# Fitting a nanobody to a DUF7330 domain protein

How do you grip a surface where charged side chains sit among hydrophobic ones? Covering a nonpolar patch is favorable, but burying a charge without a partner is costly. This site on a DUF7330 domain-containing protein from Suillineae poses that problem, mixing lysines, arginines and acids with aromatic and aliphatic residues. Every structure and binding outcome here is computed, not measured.

Target: MIILEKQLQDECAEVEEAGKDQTEAANNAMDDAPPPAYSTHVQHTSSSGSTEFQPPSKPTNFLSLVLKDKPIRGCYVIDPRMEIPLNLLPPLNTGETDQERKNLFLRTKDGSIDADIWLVGQEEATPRSGRRTTLSLSSDDGSITAKINTVKVIAPFLLDIYSRDGRVTVLLPRSFHGSLLLTTRQSTKLSDDLMQQSTMLSTVEHTRRYFVGDTGDVSHRLFGNDWNGDELKVVSRDGRIIIRYKDEAELPKFGFFSRIFSS

Starting nanobody: QVQLVESGGGLVQAGGTLKLSCAASGSIFYIYSMAWYRQAPGKQRELVASIDDFNDIDYADSVKGRFTISKDNAENTLYLRMNSLKPEDTAVYYCKADISSSAGLGDYWGQGTQVTVSS

Here is the predicted structure of the unmutated complex.
């Protein structure tokens, strides 16, 4: 178990940290790079369109992981259009309909969550009137770090994060266009790059609401509860909330997001 | 929206038994925890028992061995079976739940149900 968890963590961190070097090598491996001994036919899918970002694993949908005392660490590739046979679907929560089933549900009580999430989209934009991709991450006492990566043009997503006492760090794609609803008794910090793209809409008690992107022609929908674009909701009752873009210039000193752990 | 409704309170003699119920309804995405609190006249509200989504249970020392918390996930209903009741157990009993809903995460409270234990 420990060796497997370390291998998965190393693969996720290696894809992230060595992304420029090994992404270039992986992009070249899709075309003509030396074959790694562990490669499983990545090259046979190669085409000019396949020079885009490749997700680190095969896509899935409606993935539910519920652990009690263990951390959840991994890379999760979600294709919200993928059909899953009924007998493989996770059971619904009480009162939940099939249409309310989460595309990703990660729950632990005492463990941390470190999730590198890849959302799979299409070549062209999906109309906003469609169903949003829904992601739920929760831990009572552990910290939560969520990184959102995109492949092609993704559907809008809703990311709902709950922690009782843990720090929450969210790394957003630059394509994020929508609302942030952030609740904590502690501090909330948006990176300078993100803040430059954001408008503060309200601060009421421990809840701060921002809109990321141009609000001009959509301002009526923001106040009318009919916003169906991107949305991030974070609650950490006693933890700090840190939101930034995944591709900001400063790299981690020890190879893993060291700046996102600073005050 | 989300509602918690308690029932099962009443008047009982010392040594008696009562079973309280709390039904949660509304647009519920996930219930992280549920609990019973009580408030006697002139006192602060205190935790009686709690149960979470992993079935971890906690009891106040004053009720251990006499009270049993349980839940029915299919009905989103919390129970408190109270045995060997004492006059000191007289209070308004409140249901609390930590619930994720369409409005986000929130603490929800019921209206309370009176329990009176006579000598």
């Amino acid at each position: 178990m420990i060796i497997l968890e370390k291998q998965l963590q190393d693969e996720c961190a290696e894809v992230e940290e060595a992304g420029k070097d090994q992404t270039e090598a992986a992009n070249n491996a899709m075309d003509d790079a030396p074959p790694p001994a562990y490669s499983t036919h990545v090259q046979h899918t190669s085409s000019s369109g396949s020079t885009e970002f490749q997700p680190p694993s095969k896509p899935t949908n409606f993935l539910s992981l519920v652990l009690k005392d263990k951390p959840i660490r991994g890379c999760y590739v979600i294709d919200p259009r993928m059909e899953i046979p009924l007998n493989l679907l996770p059971p619904l929560n009480t009162g939940e309909t099939d249409q309310e089933r989460k595309n990703l549900f990660l729950r632990t009580k005492d463990g941390s969550i470190d999730a590198d999430i890849w959302l799979v989209g299409q070549e062209e934009a999906t109309p906003r009137s469609g169903r949003r991709t829904t992601l739920s991450l929760s831990s009572d006492d552990g910290s939560i770090t969520a990184k959102i990566n995109t492949v092609k043009v993704i559907a809008p997503f809703l990311l709902d994060i709950y922690s009782r006492d843990g720090r929450v760090t969210v790394l957003l794609p630059r394509s994020f266009h929508g609302s942030l609803l952030l609740t904590t008794r502690q501090s909330t910090k948006l990176s300078d790059d993100l803040m430059q793209q954001s408008t503060m809409l309200s601060t009421v008690e421990h809840t701060r609401r921002y809109f990321v992107g141009d609000t001009g022609d959509v301002s009526h929908r923001l106040f009318g509860n009919d916003w169906n674009g991107d949305e991030l909701k974070v609650v950490s009752r006693d933890g700090r909330i840190i939101i930034r873009y995944k591709d900001e210039a400063e790299l981690p000193k020890f190879g893993f997001f060291s700046r996102i752990f600073s005050s | 929206q989300v509602q918690l409704v308690e029932s099962g309170g009443g008047l009982v003699q010392a040594g008696g038994t009562l079973k309280l119920s709390c039904a949660a309804s509304g647009s519920i995405f996930y219930i992280y925890s549920m609990a019973w609190y009580r408030q006697a006249p002139g006192k602060q509200r205190e935790l009686v028992a709690s149960i979470d989504d992993f079935n971890d249970i906690d009891y106040a020392d004053s009720v251990k061995g006499r009270f049993t918390i349980s839940k029915d996930n299919a009905e989103n209903t919390l129970y408190l079976r109270m045995n060997s009741l004492k006059p000191e157990d007289t209070a308004v009993y409140y249901c609390k739940a930590d619930i994720s809903s369409s409005a986000g995460l929130g603490d929800y409270w019921g209206q309370g149900t009176q329990v009176t234990v006579s000598s």

Each mutant is built from the best design so far, called the reference, and compared with it. Replacements are always in the binder, and numbering runs sequentially along each chain.

## Y32I/F54V/D98S/D107N

What happens if two aromatic rings become small aliphatic groups and two CDR3 acids lose their charge?

Prediction: The modelled interaction gets much weaker. In the reference, binder Tyr32 in CDR1 rests against target Arg107, Ser138 and Tyr162, while binder Phe54 in CDR2 covers the target segments Val66 to Lys68 and Arg107 to Lys109. Binder Asp107 pairs with target Arg237, which binder Asp98 only grazes. The mutant cannot be placed reliably. Lost ring surface is a plausible cause, but no replacement is isolated.

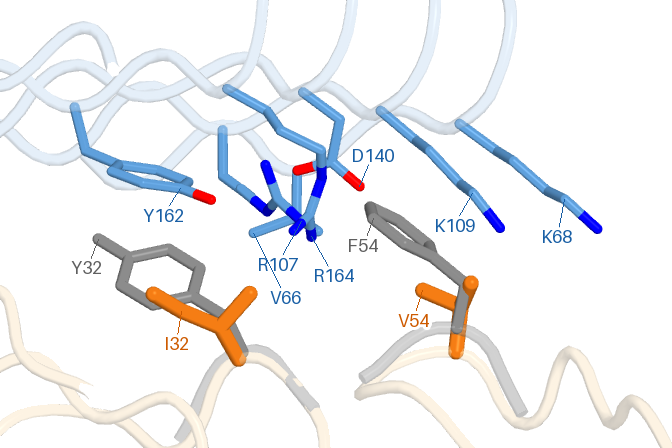
F54V and Y32I on the reference pose near target Val66, Arg107 and Tyr162, with old side chains gray, new ones orange and target residues blue. Only one of the repeated predictions is pictured each time, with dashes for its possible hydrogen bonds; only those that persist from model to model count as bonds in the text.

## F29Y/D53Q/G106L/D107A

Can the binder trade two acids for neutral residues while enlarging two peripheral ones?

Prediction: A much weaker modelled interaction results. The reference has salt bridges from binder Asp53 and Asp107 to target Arg107 and Arg237, respectively, which glutamine and alanine cannot form. Binder Phe29 and Gly106 make only glancing contacts. With no dependable pose for the mutant, lost charge cannot be separated from added bulk.

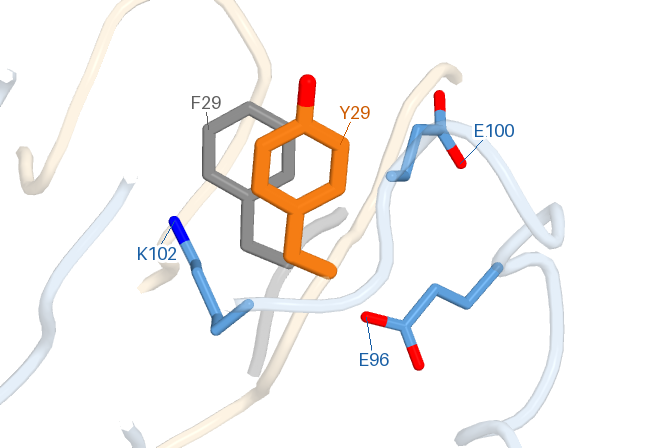
F29Y beside target Glu96, Glu100 and Lys102.

## D53E

Does one extra methylene in CDR2 matter if the charge stays the same?

Prediction: The modelled interaction gets weaker. Binder Glu53 still pairs with target Arg107, but binder Phe54 loses its packing against that arginine, and binder Asp56 loses its salt bridge to target Lys109. A like-charge contact between binder Asp52 and target Asp140 also disappears, apparently without compensating. The longer acid probably keeps its own partner at its neighbors' expense.

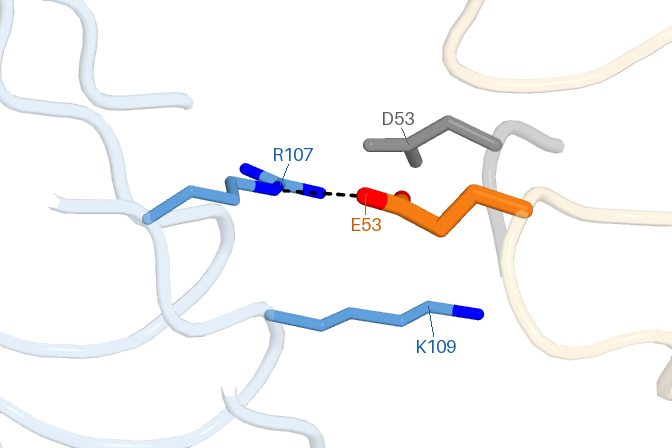
D53E with target Arg107 and Lys109.

## D98Q/S101G

What if CDR3 exchanges an acid for an amide and a serine for glycine?

Prediction: The modelled interaction gets stronger, and this mutant becomes the reference. Binder Gly101 makes a backbone hydrogen bond to target Lys233, where serine had no consistent partner. Binder Gln98 brushes target Tyr162 as well as Arg237. Elsewhere, binder Phe29 settles against target Lys102, Ser136 and Asp160, while binder Leu105 leaves target Tyr162 and Val235. Glycine may let the backbone approach more closely, though either replacement could supply the gain.

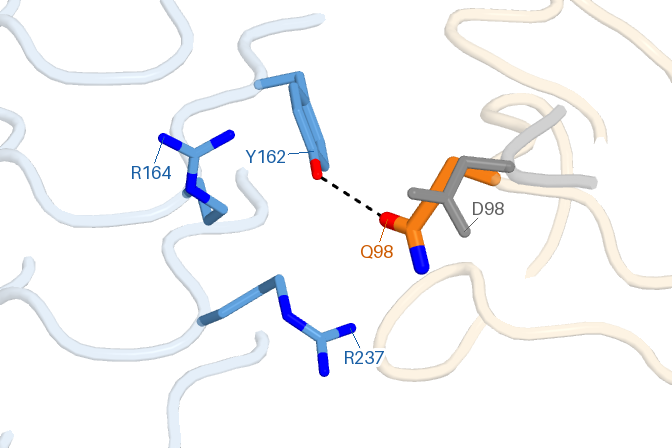
D98Q near target Tyr162, Arg164 and Arg237.

## D52E/F54Y/D56N/S100W

How do three conservative CDR2 replacements fare alongside a tryptophan in CDR3?

Prediction: Together they make the modelled interaction much weaker. In the reference, binder Asp52 pairs with target Lys109 and binder Asp56 with target Lys68 and Lys109, the lysines that binder Phe54 lies against. Binder Ser100 just reaches target Asp160. The mutant has no reliable placement, so disrupted charge pairing and crowding remain only possible explanations.

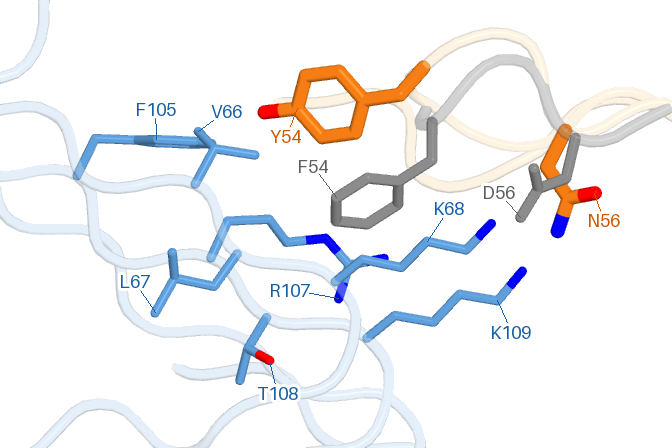
F54Y and D56N on the reference pose, with target Val66, Lys68, Arg107 and Lys109.

## Q98I

Would a branched hydrocarbon suit binder position 98 better than an amide?

Prediction: With isoleucine the modelled interaction gets stronger, and Q98I is carried forward. Glutamine only skims target Tyr162 and Arg237, whereas isoleucine sits against the tyrosine. This single replacement earns the credit, probably because a nonpolar side chain can cover an aromatic ring without stripping water from an amide.

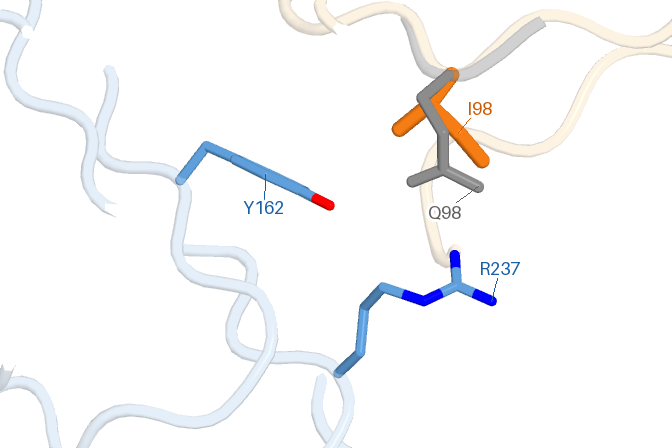
Q98I beside target Tyr162 and Arg237.

## L105S

What follows when a CDR3 leucine shrinks to serine?

Prediction: The modelled interaction holds about steady, so the reference stays. Binder Leu105 lies against target Thr183 and Arg237, with a backbone hydrogen bond to the latter; serine meets target Tyr162 instead. Binder Ser100 and Ser102 gain hydrogen bonds to target Asp160 and Lys233, respectively, while binder Phe29 loses several contacts. Gains and losses seem to cancel.

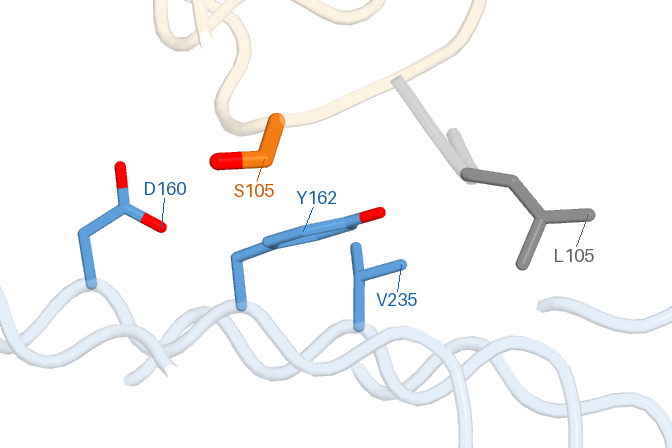
L105S near target Asp160, Tyr162 and Val235, with the old binder laid onto the new pose.

## S102G/A103S

Suppose CDR3 gains a glycine and its hydroxyl moves one position along?

Prediction: Little changes in the strength of the modelled interaction, and neither replacement is kept. Binder position 102 has no lasting contact in either form, and position 103 loses a faint one with target Leu181. The pose shifts, giving binder Ser27 and Tyr32 hydrogen bonds to target Glu100 and Ser136, respectively, but costing binder Phe29 contacts. This looks like an even exchange.

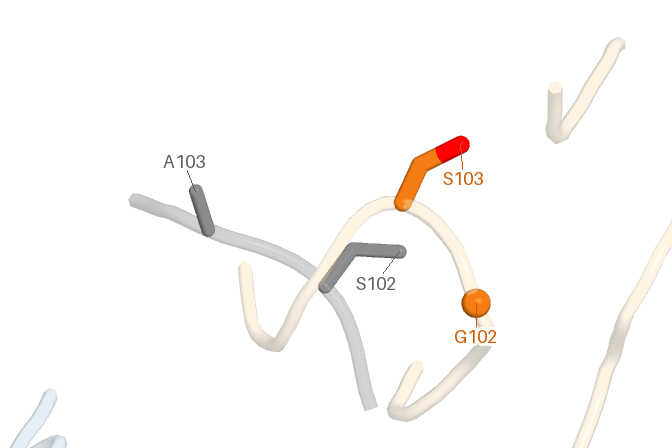
A103S and S102G, with the old binder laid onto the new pose and no target residue close enough to draw.

## A103S

What does the added hydroxyl do alone?

Prediction: It leaves the modelled interaction essentially unchanged and is not retained. Alanine and serine both merely graze target Leu181, so the hydroxyl appears to find no useful partner.

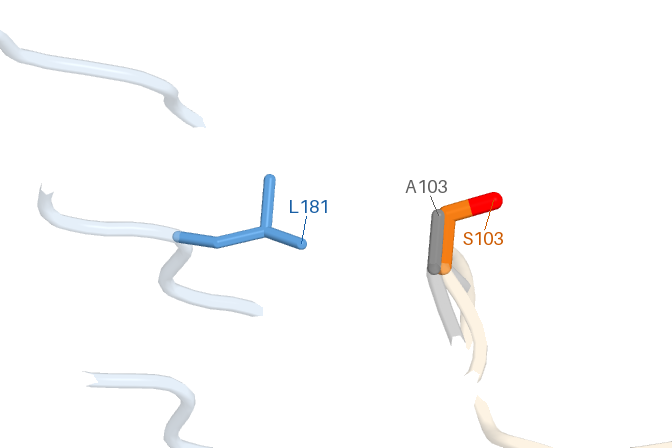
A103S next to target Leu181.

## S102G

And what does the glycine do alone?

Prediction: The modelled interaction is about as strong as before, and the reference stands. Neither residue engages the target consistently. The pose does shift, moving binder Phe29 from target Lys102 and Ser136 toward target Gly95, Glu96 and Glu100. That ring seems to have several comparable resting places.

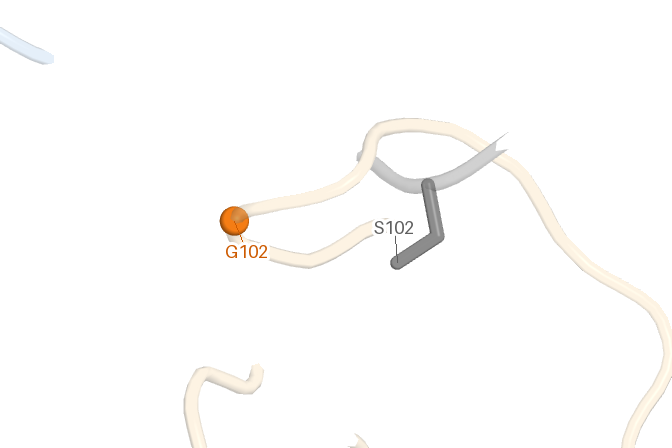
S102G, with the old binder laid onto the new pose and no target residue within drawing range.

## D53S/F54S/S100R/G101A

What if two CDR2 residues become serine while CDR3 takes an arginine and an alanine?

Prediction: The modelled interaction gets far weaker. Serines can reproduce neither the salt bridge from binder Asp53 to target Arg107 nor the broad coverage of binder Phe54. Alanine might also disturb the backbone hydrogen bonds that binder Gly101 makes to target Asp160 and Lys233 in the reference. No trustworthy pose emerges, so each replacement's share, including the arginine's, is unknown.

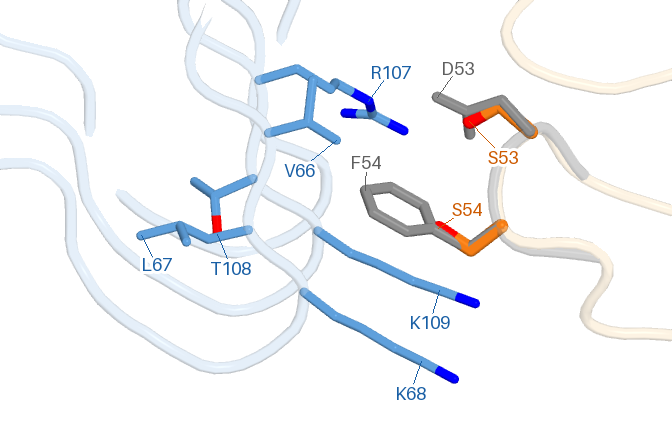
F54S and D53S on the reference pose, with target Val66, Lys68, Arg107 and Lys109.

## F29P/Y32F/I98D/D107E

How does the binder respond to a proline and one less hydroxyl in CDR1, with one acid restored and another lengthened in CDR3?

Prediction: The modelled interaction stays roughly level, and the reference is retained. Binder Pro29 gives up the phenylalanine's contacts and only skims target Asn93, while binder Phe32 keeps the tyrosine's partners. Binder Asp98 exchanges packing on target Tyr162 for a salt bridge to target Arg237, which binder Glu107 also engages. The added charge pairing may offset the lost packing.

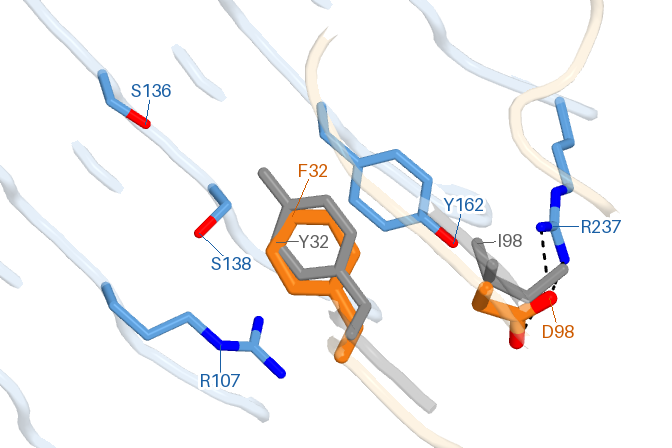
Y32F and I98D with target Arg107, Ser138, Tyr162 and Arg237.

## F29S/Y32F/L105S/D107E

Now what if Y32F and D107E come with serines at binder positions 29 and 105?

Prediction: This combination makes the modelled interaction stronger and becomes the reference. In a shifted pose, binder Ser29 leaves the phenylalanine's partners, making a backbone hydrogen bond to target Asn93 and lying against target Glu96. Binder Ser105 trades the leucine's hold on target Thr183 and Arg237 for backbone hydrogen bonds to target Asp160 and Lys233. Its hydroxyl also bonds to that aspartate, as does binder Ser100.

Binder Phe32 keeps its packing, while binder Glu107 has no stable contact, so the salt bridge there appears dispensable in this pose. Small hydroxyl donors plausibly suit the target's carboxylate, but L105S alone was neutral, so the gain belongs to the combination.

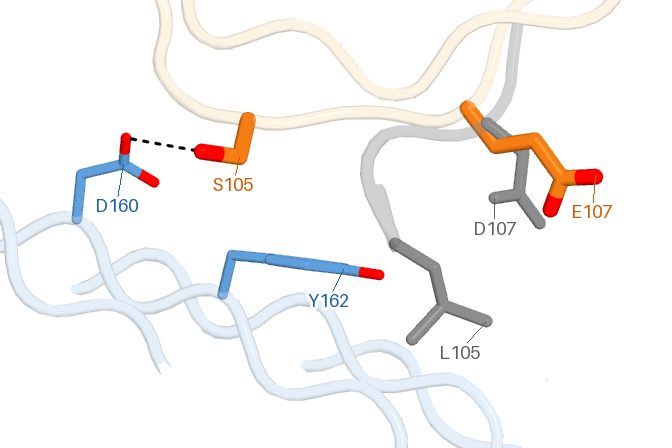
L105S and D107E with target Asp160 and Tyr162, the old binder laid onto the new pose.

## F32W/F54L

Can a larger ring in CDR1 work with an aliphatic side chain in CDR2?

Prediction: The modelled interaction becomes much weaker, and the reference stays. Binder Leu54 retains target Lys68 and Lys109 but loses target Val66, Leu67 and Arg107. Binder Trp32 also leaves that arginine, reaching target Phe105 instead. Hydrogen bonds to target Asn93 and Thr94 disappear too. Uncovering the arginine may be costly, although the two replacements are not tested separately.

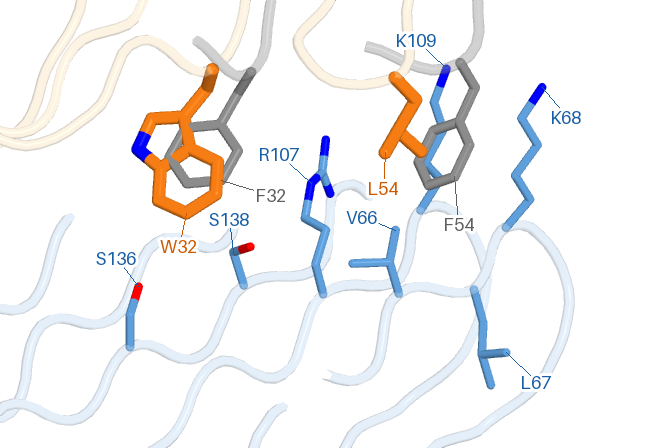
F54L and F32W among target Val66, Leu67, Lys68, Arg107, Lys109 and Ser138.

## What this target asks of a binder

The best design carries F29S/Y32F/D98I/S101G/L105S/D107E. Its interface is confidently predicted, and its modelled interaction is much stronger than the starting nanobody's.

Final sequence: QVQLVESGGGLVQAGGTLKLSCAASGSISYIFSMAWYRQAPGKQRELVASIDDFNDIDYADSVKGRFTISKDNAENTLYLRMNSLKPEDTAVYYCKAIISGSAGSGEYWGQGTQVTVSS

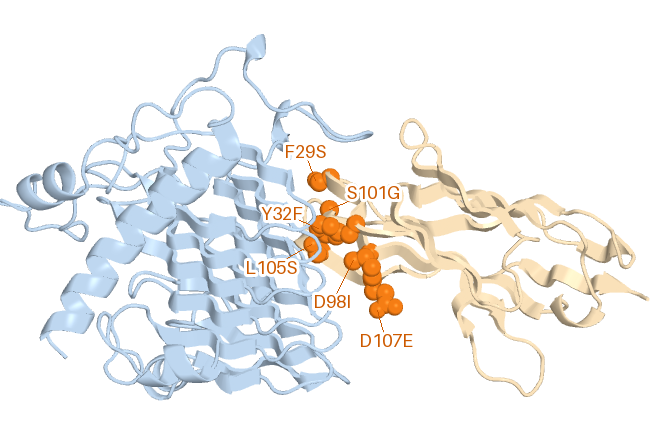
The whole final complex, with the target pale blue, the binder pale orange and side chains that differ from the start as orange spheres.

The predictions favor an aromatic ring flanked by short acids in CDR2. Binder Phe54 covers target Val66, Leu67 and the neighboring basic side chains, while binder Asp52, Asp53 and Asp56 meet the charges of target Lys68, Arg107 and Lys109. In CDR1, binder Tyr30 lies against target Phe105, and either phenylalanine or tyrosine at position 32 spans target Arg107, Ser138 and Tyr162.

In CDR3, they favor isoleucine over glutamine at position 98, against target Tyr162. Small residues at binder positions 100, 101 and 105 suit the region around target Asp160 and Lys233, with serines at 29 and 105 supported as part of a combination. The small replacements tried at 102 and 103 make little predicted difference.

The predictions argue against lengthening binder Asp53 and, less directly, against removing CDR2 acids or replacing binder Phe54. Every mutant that did either of the last two had a much weaker modelled interaction, though each also carried other replacements.